The target is the biotin carboxyl carrier protein subunit of a bacterial acetyl-CoA carboxylase.

Target sequence: MRKEKEPGYLNIDSTLYKTRLSPKYENRKPYEPVNPNLVRSYIPGTIIEVLVQAGQKVNPGDDLLVLDAMKMKNLIKCRIKGKIKKVNVSPGDKVSKGEILIETDPEL

Starting nanobody, numbered sequentially along the chain: QVQLVESGGGSVQPGGSLRLSCVVSGYTFSLRGVGWFRQVPGKGLEWVSGILRRIDFTYYADSVKGRFTISQDNAKNTVYLQMNSLKPEDTAMYYCAASKGGFRRVYLMDYWGKGTQVTVSS

In silico complex, binder last:
């Protein structure tokens, strides 16, 4: 039973780390890239109306929701062509800056 | 069955005013947005103004902001467009349209009225 050891790319130095690419290490980046598929709130506020639902096709410029922030109603618009993957909020929800409101699936 | 019926069009001199009405009838509870659109001869449909009915949120094209006011009367299922300081370039067939979600994009409108003519000339 002599099985050739194939160099794992897995982990080292040199090698091995069982999987030399520990998910823990890969998940420790201090900076995360911007995910353009996520619609985030740029200010804290309250969701007043949601105009789309999961599965709905969307194009750039389509209206997604209304956010009440600092006594102003803000119309949040879609930036991509594709579909709504998930709507994470409902009317009445309070949201923080940076909170994910809507997830999209871009299409060609 | 959902129907939209516009009225209030007509002829006026420049600087005049007209009030358009859009009566929405039928099963309307899911129709959250109403928009006014116009078709100027030689051009496609142009969005003018819109309203989200539940929250009374109004929005306007830049070309009419300050001159036109959209409003609603929920008891009458009616949306109004008050048009002041009318100009010859406002001459168009005006349509109201309703949608389950939006109020601005032509392709998202689910129901359309047949239009009312507005003519501004002297």
């Amino acid at each position: 039973m002599r099985k050739e050891k194939e160099p794992g790319y897995l982990n080292i130095d040199s090698t091995l780390y069982k999987t030399r690419l520990s998910p823990k290490y890969e998940n420790r980046k201090p900076y995360e890239p911007v995910n353009p598929n996520l619609v985030r709130s740029y200010i804290p506020g309250t969701i007043i109306e949601v105009l789309v639902q999961a599965g709905q096709k969307v194009n750039p410029g389509d209206d997604l929701l209304v956010l009440d922030a600092m006594k102003m109603k803000n119309l949040i618009k879609c930036r991509i062509k594709g579909k709504i993957k998930k709507v994470n909020v409902s009317p009445g929800d309070k949201v923080s800056k940076g909170e994910i409101l809507i997830e999209t699936d871009p299409e060609l | 069955q959902v129907q939209l019926v516009e009225s209030g069009g007509g002829s006026v001199q420049p600087g005049g005013s007209l009030r358009l009405s859009c009566v929405v009838s039928g099963y309307t509870f899911s129709l959250r947005g109403v928009g006014w659109f116009r078709q100027v001869p030689g051009k496609g449909l142009e969005w003018v103004s819109g309203i989200l009915r539940r929250i009374d949120f109004t929005y306007y094209a830049d070309s009419v902001k300050g001159r036109f006011t959209i409003s609603q009367d929920n008891a009458k299922n009616t949306v109004y467009l008050q048009m002041n300081s009318l100009k010859p370039e406002d001459t168009a067939m005006y349509y109201c349209a309703a949608s389950k979600g939006g109020f601005r994009r032509v392709y998202l409108m689910d129901y359309w009225g047949k239009g009312t003519q507005v003519t501004v000339s002297s």

Every structure and change in binding described here is predicted, not measured.

The first mutant carries R104S and R105P in CDR3, and comes out far behind the starting reference in the prediction. R104 forms a salt bridge with target D63 and R105 with target D62, and both hydrogen-bond to that loop's backbone. Serine and proline offer neither the charge nor the reach, and the mutant cannot be placed reliably.

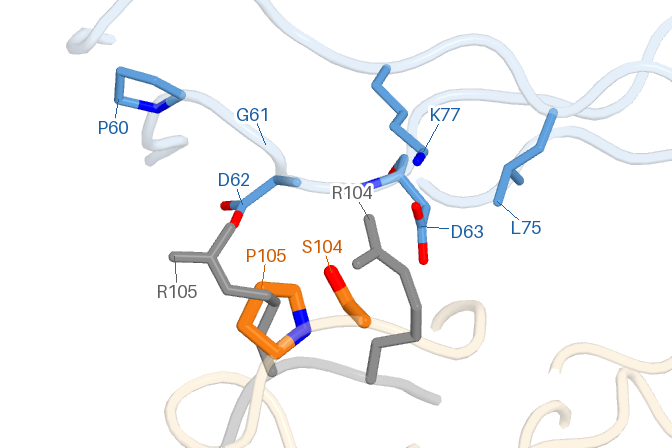
R104S and R105P laid onto the reference pose near target P60 to D63, with old side chains gray, new ones orange and target residues blue. Dashes in these pictures mark polar contacts in a single prediction; the discussion ignores those that don't recur across predictions.

R104H with R105Y also falls far behind, with no dependable pose. These side chains are larger, so bulk apparently cannot replace the arginines' charge pairing with the target's aspartates.

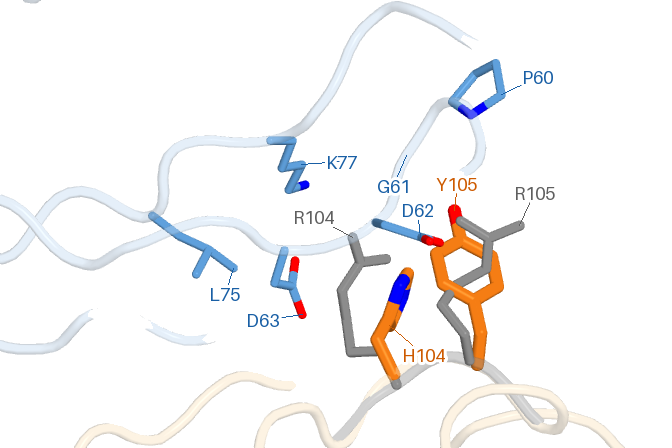
R104H and R105Y laid onto the reference pose near target P60 to D63.

R32K, in CDR1, comes out ahead and becomes the reference. Lysine keeps arginine's hydrogen bond to the backbone of target V50 and adds packing against target E49, while binder R104 settles against target D63. The slimmer cation may simply fit this strand better.

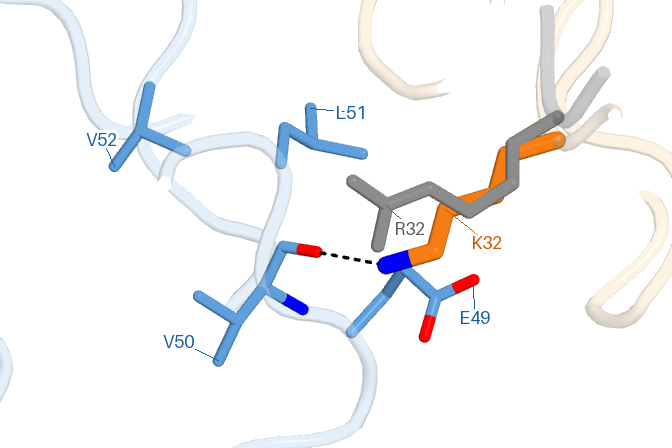
R32K beside target E49 to V52.

The prediction puts M109I, in CDR3, ahead, and the swap is kept. Neither side chain makes lasting contact with the target, so the effect is probably indirect, through loop shape. Binder G102 gains a backbone-to-backbone hydrogen bond with target L51, and binder Y59 a hydrogen bond to target D63. Meanwhile R104 loses its packing on target D63, and R105 its bond to target G61.

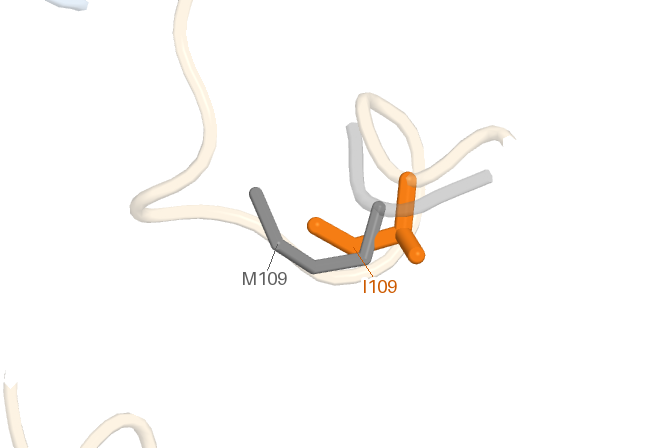
M109I, with no target residue near enough to draw.

Pairing G33S in CDR1 with L108Y in CDR3 leaves the mutant behind. Position 33 stays off the target. L108 only grazes target Q56, whereas tyrosine lies against Q56 and D62 and hydrogen-bonds to the latter. However, the reference's salt bridge from K32 to target E49 goes, as does the bond from Y59 to target D63, and these losses may outweigh the gains.

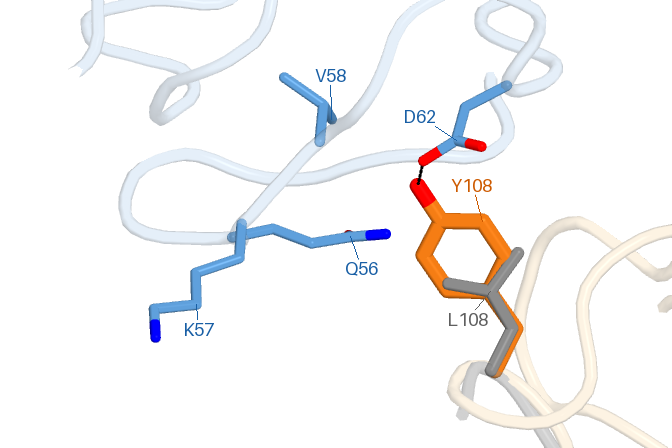
L108Y near target Q56, K57, V58 and D62.

F57Y in CDR2, together with R105N, comes out far behind. In the reference, F57 rests on target K73 and L75, and R105 engages target P60 and D62; the mutant has no convincing placement. I suspect the lost charge, although the added hydroxyl could contribute.

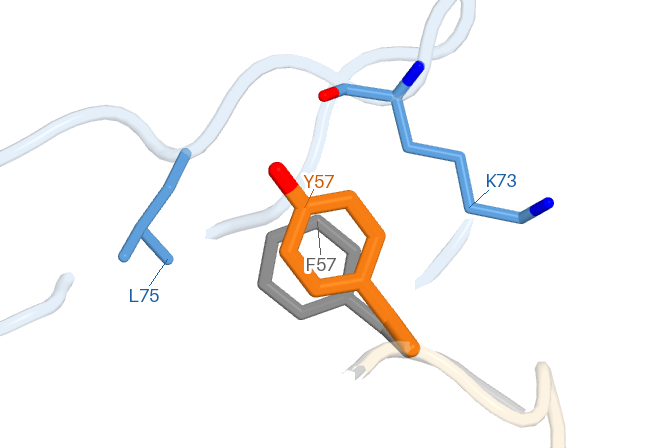
F57Y laid onto the reference pose by target K73 and L75.

R104P alone lands far behind in the prediction, again without a reliable pose. Arginine here bonds to target G61 and D63, despite the like charge of target K77 nearby. Proline removes that side chain and constrains the backbone, and either could be responsible.

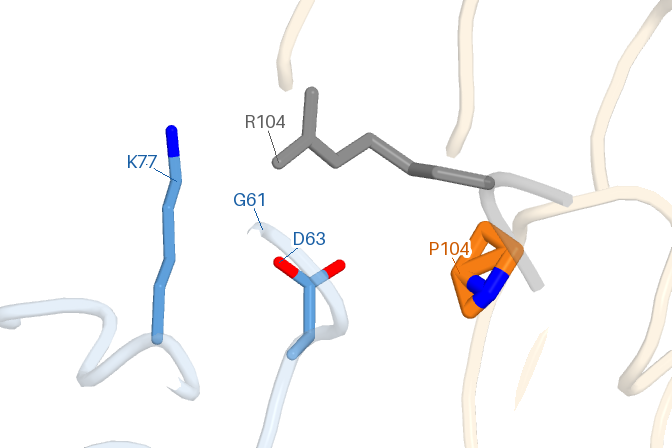
R104P laid onto the reference pose by target G61, D63 and K77.

With K32E, the mutant drops far behind and its placement becomes uncertain. Lysine pairs with target E49 and hydrogen-bonds to the V50 backbone. Glutamate would probably repel the former and cannot donate a hydrogen bond to the latter.

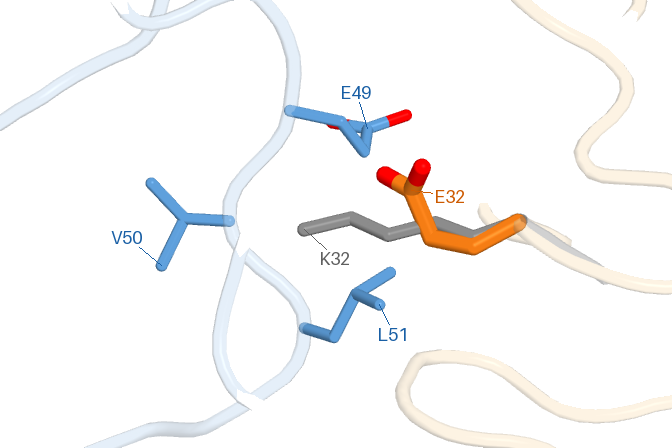
K32E laid onto the reference pose by target E49, V50 and L51.

G101R, in CDR3, comes out behind. Glycine just brushes target L51, and arginine does little more, skimming L51 and Q56. A long charged side chain without a partner may be a liability, but the contacts give no clear cause.

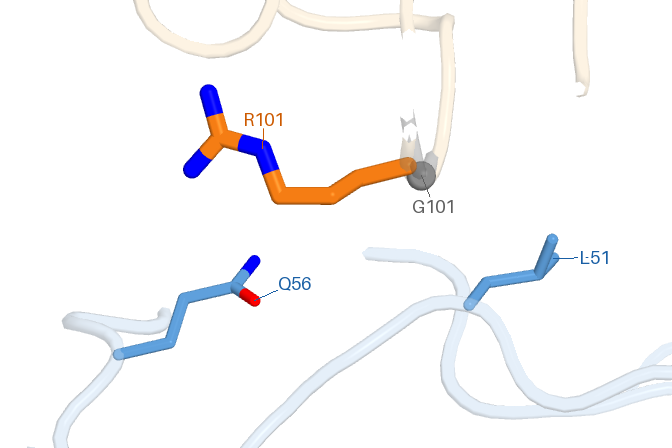
G101R near target L51 and Q56.

Combining F57R with the CDR3 swap Y107F puts the mutant far behind, with no trustworthy pose. One swap removes the ring lying on target K73 and L75; the other removes the hydroxyl suited to bonding with target N59 and D62. Their effects cannot be separated.

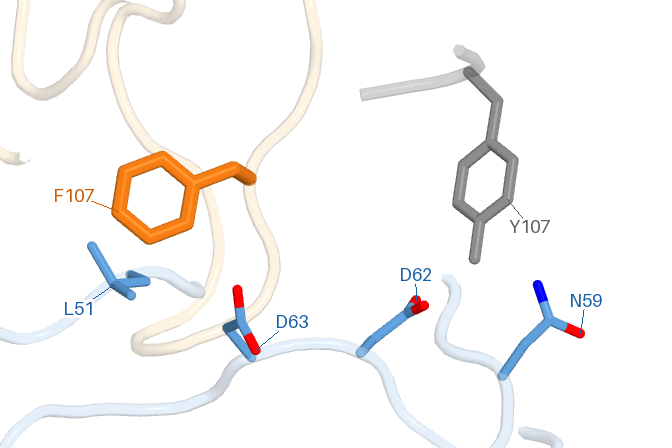
Y107F laid onto the reference pose near target L51, N59, D62 and D63.

G33S with L52I, in CDR2, comes out ahead in the prediction, and both swaps enter the reference. S33 stays clear of the target, and isoleucine sits against target L51 as leucine does. Hydrogen bonds from Y59 to target D63 and from R104 to target G61 disappear, so the contacts do not explain the gain, and neither swap can claim it alone.

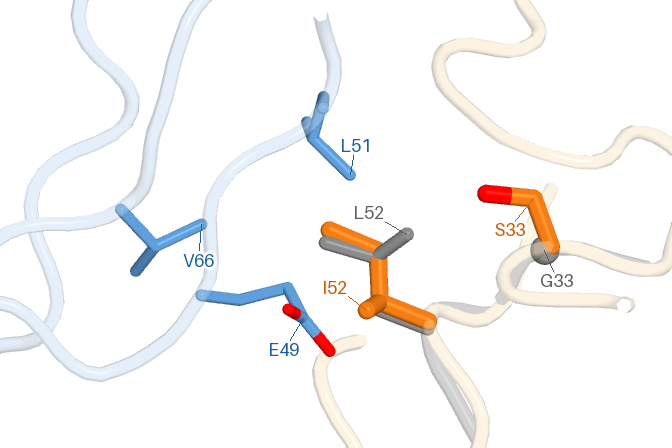
L52I and G33S with target E49, L51 and V66.

K32R plus L108P finishes far behind. Arginine keeps the salt bridge to target E49 and the bond to V50 but loses lysine's packing, while proline gives up a glancing contact with target Q56. Elsewhere, R104 loses its salt bridge to target D63 and Y107 its bond to target D62, although binder Y59 and F103 gain contacts with D63. Proline may be distorting CDR3, but it is not tested alone.

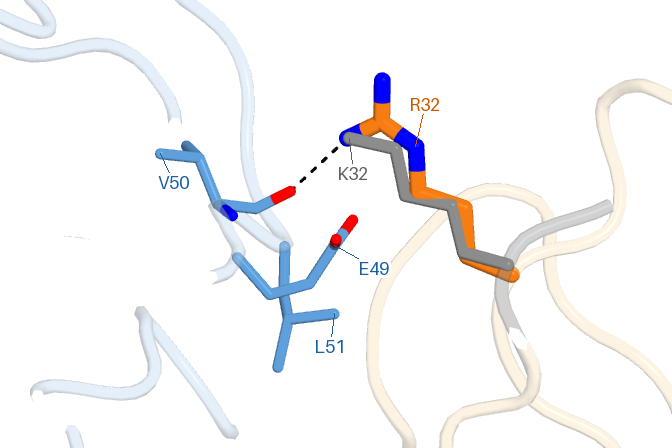
K32R beside target E49, V50 and L51.

The single CDR2 swap Y59R comes out far behind. Tyrosine lies against target L75, whereas arginine makes only marginal contact with target K73 and L75. A ring probably covers that leucine better, and a positive charge near K73 may add to the cost.

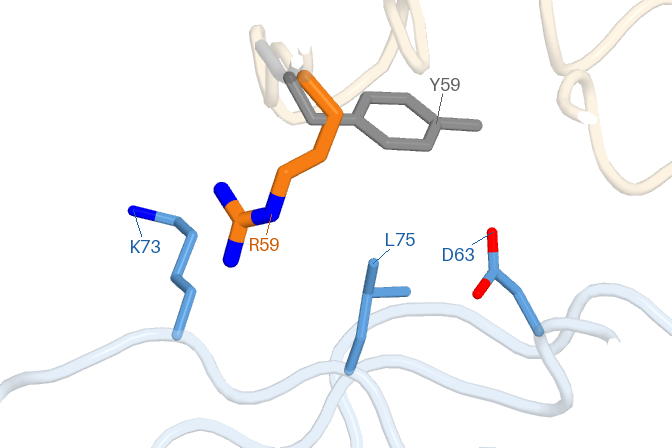
Y59R near target D63, K73 and L75.

For I55N in CDR2 with G101F, the prediction is far behind the reference, and no pose is convincing. I55 nestles against target I48 and V66, a hydrophobic patch that polar asparagine should suit poorly. Phenylalanine, replacing a glycine that hardly reaches target L51, may also play a part.

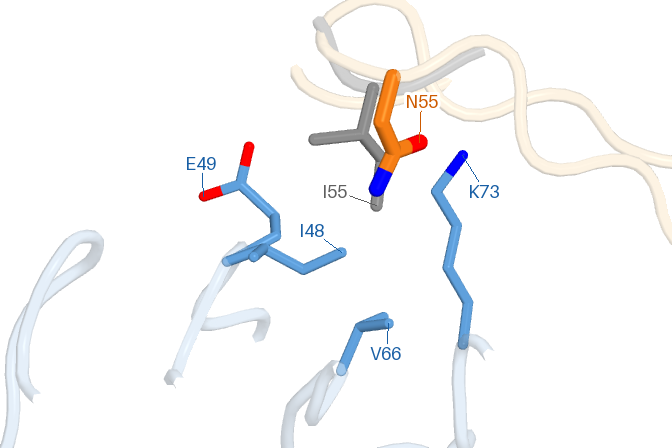
I55N laid onto the reference pose near target I48, E49, V66 and K73.

G101W with F103I, both in CDR3, comes out ahead, and the pair is carried forward. Where glycine only brushes target L51, tryptophan spreads across V50, L51, V52 and Q53. Binder Y59 regains its hydrogen bond to target D63, and R104 packs there again. The broad indole is an attractive explanation, but position 103, off the target before and after, could help indirectly.

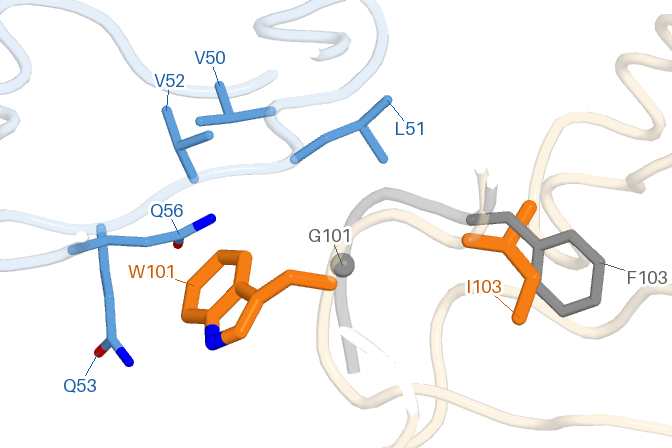
G101W and F103I with target V50 to Q53 and Q56.

G102Y falls far behind in the prediction and cannot be placed with confidence. The glycine's backbone hydrogen-bonds to that of target L51, a close approach that probably leaves no room for a ring or needs glycine's flexibility.

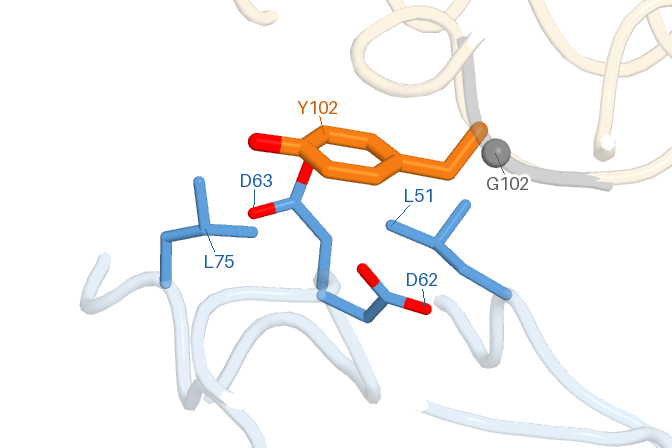
G102Y laid onto the reference pose near target L51, D62, D63 and L75.

The best design overall carries R32K, G33S, L52I, G101W, F103I and M109I. It comes out far ahead of the start in the prediction, with a confidently modelled interface.

Final sequence: QVQLVESGGGSVQPGGSLRLSCVVSGYTFSLKSVGWFRQVPGKGLEWVSGIIRRIDFTYYADSVKGRFTISQDNAKNTVYLQMNSLKPEDTAMYYCAASKWGIRRVYLIDYWGKGTQVTVSS

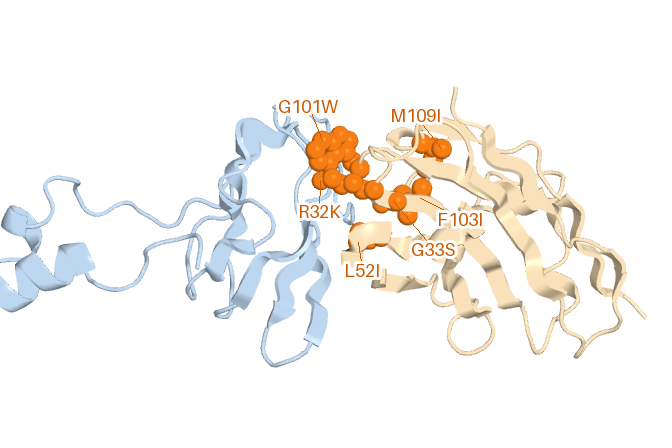
The whole final complex, with the target pale blue, the binder pale orange and side chains that differ from the start as orange spheres.

The predictions favor a binder that meets this target's acidic residues with positive charge: K32 and R54 at target E49, R104 at target D63, and R105 at target D62, with Y107 hydrogen-bonding to target N59 and D62. They also favor hydrophobic cover, with I52 on target E49 and L51, I55 on target I48 and V66, F57 on target K73 and L75, and Y59 on that same leucine. In CDR3, the preferred arrangement has tryptophan at 101 along target V50 to Q53, glycine at 102 for the backbone bond, and isoleucine at 109, away from the interface.

They disfavor an acid at binder position 32, arginine at 59 or 101, a bulky ring at 102, and proline at 104. Every mutant that gives up R105, I55, F57 or Y107, or puts proline at 108, also falls far behind, though those warnings rest on paired swaps.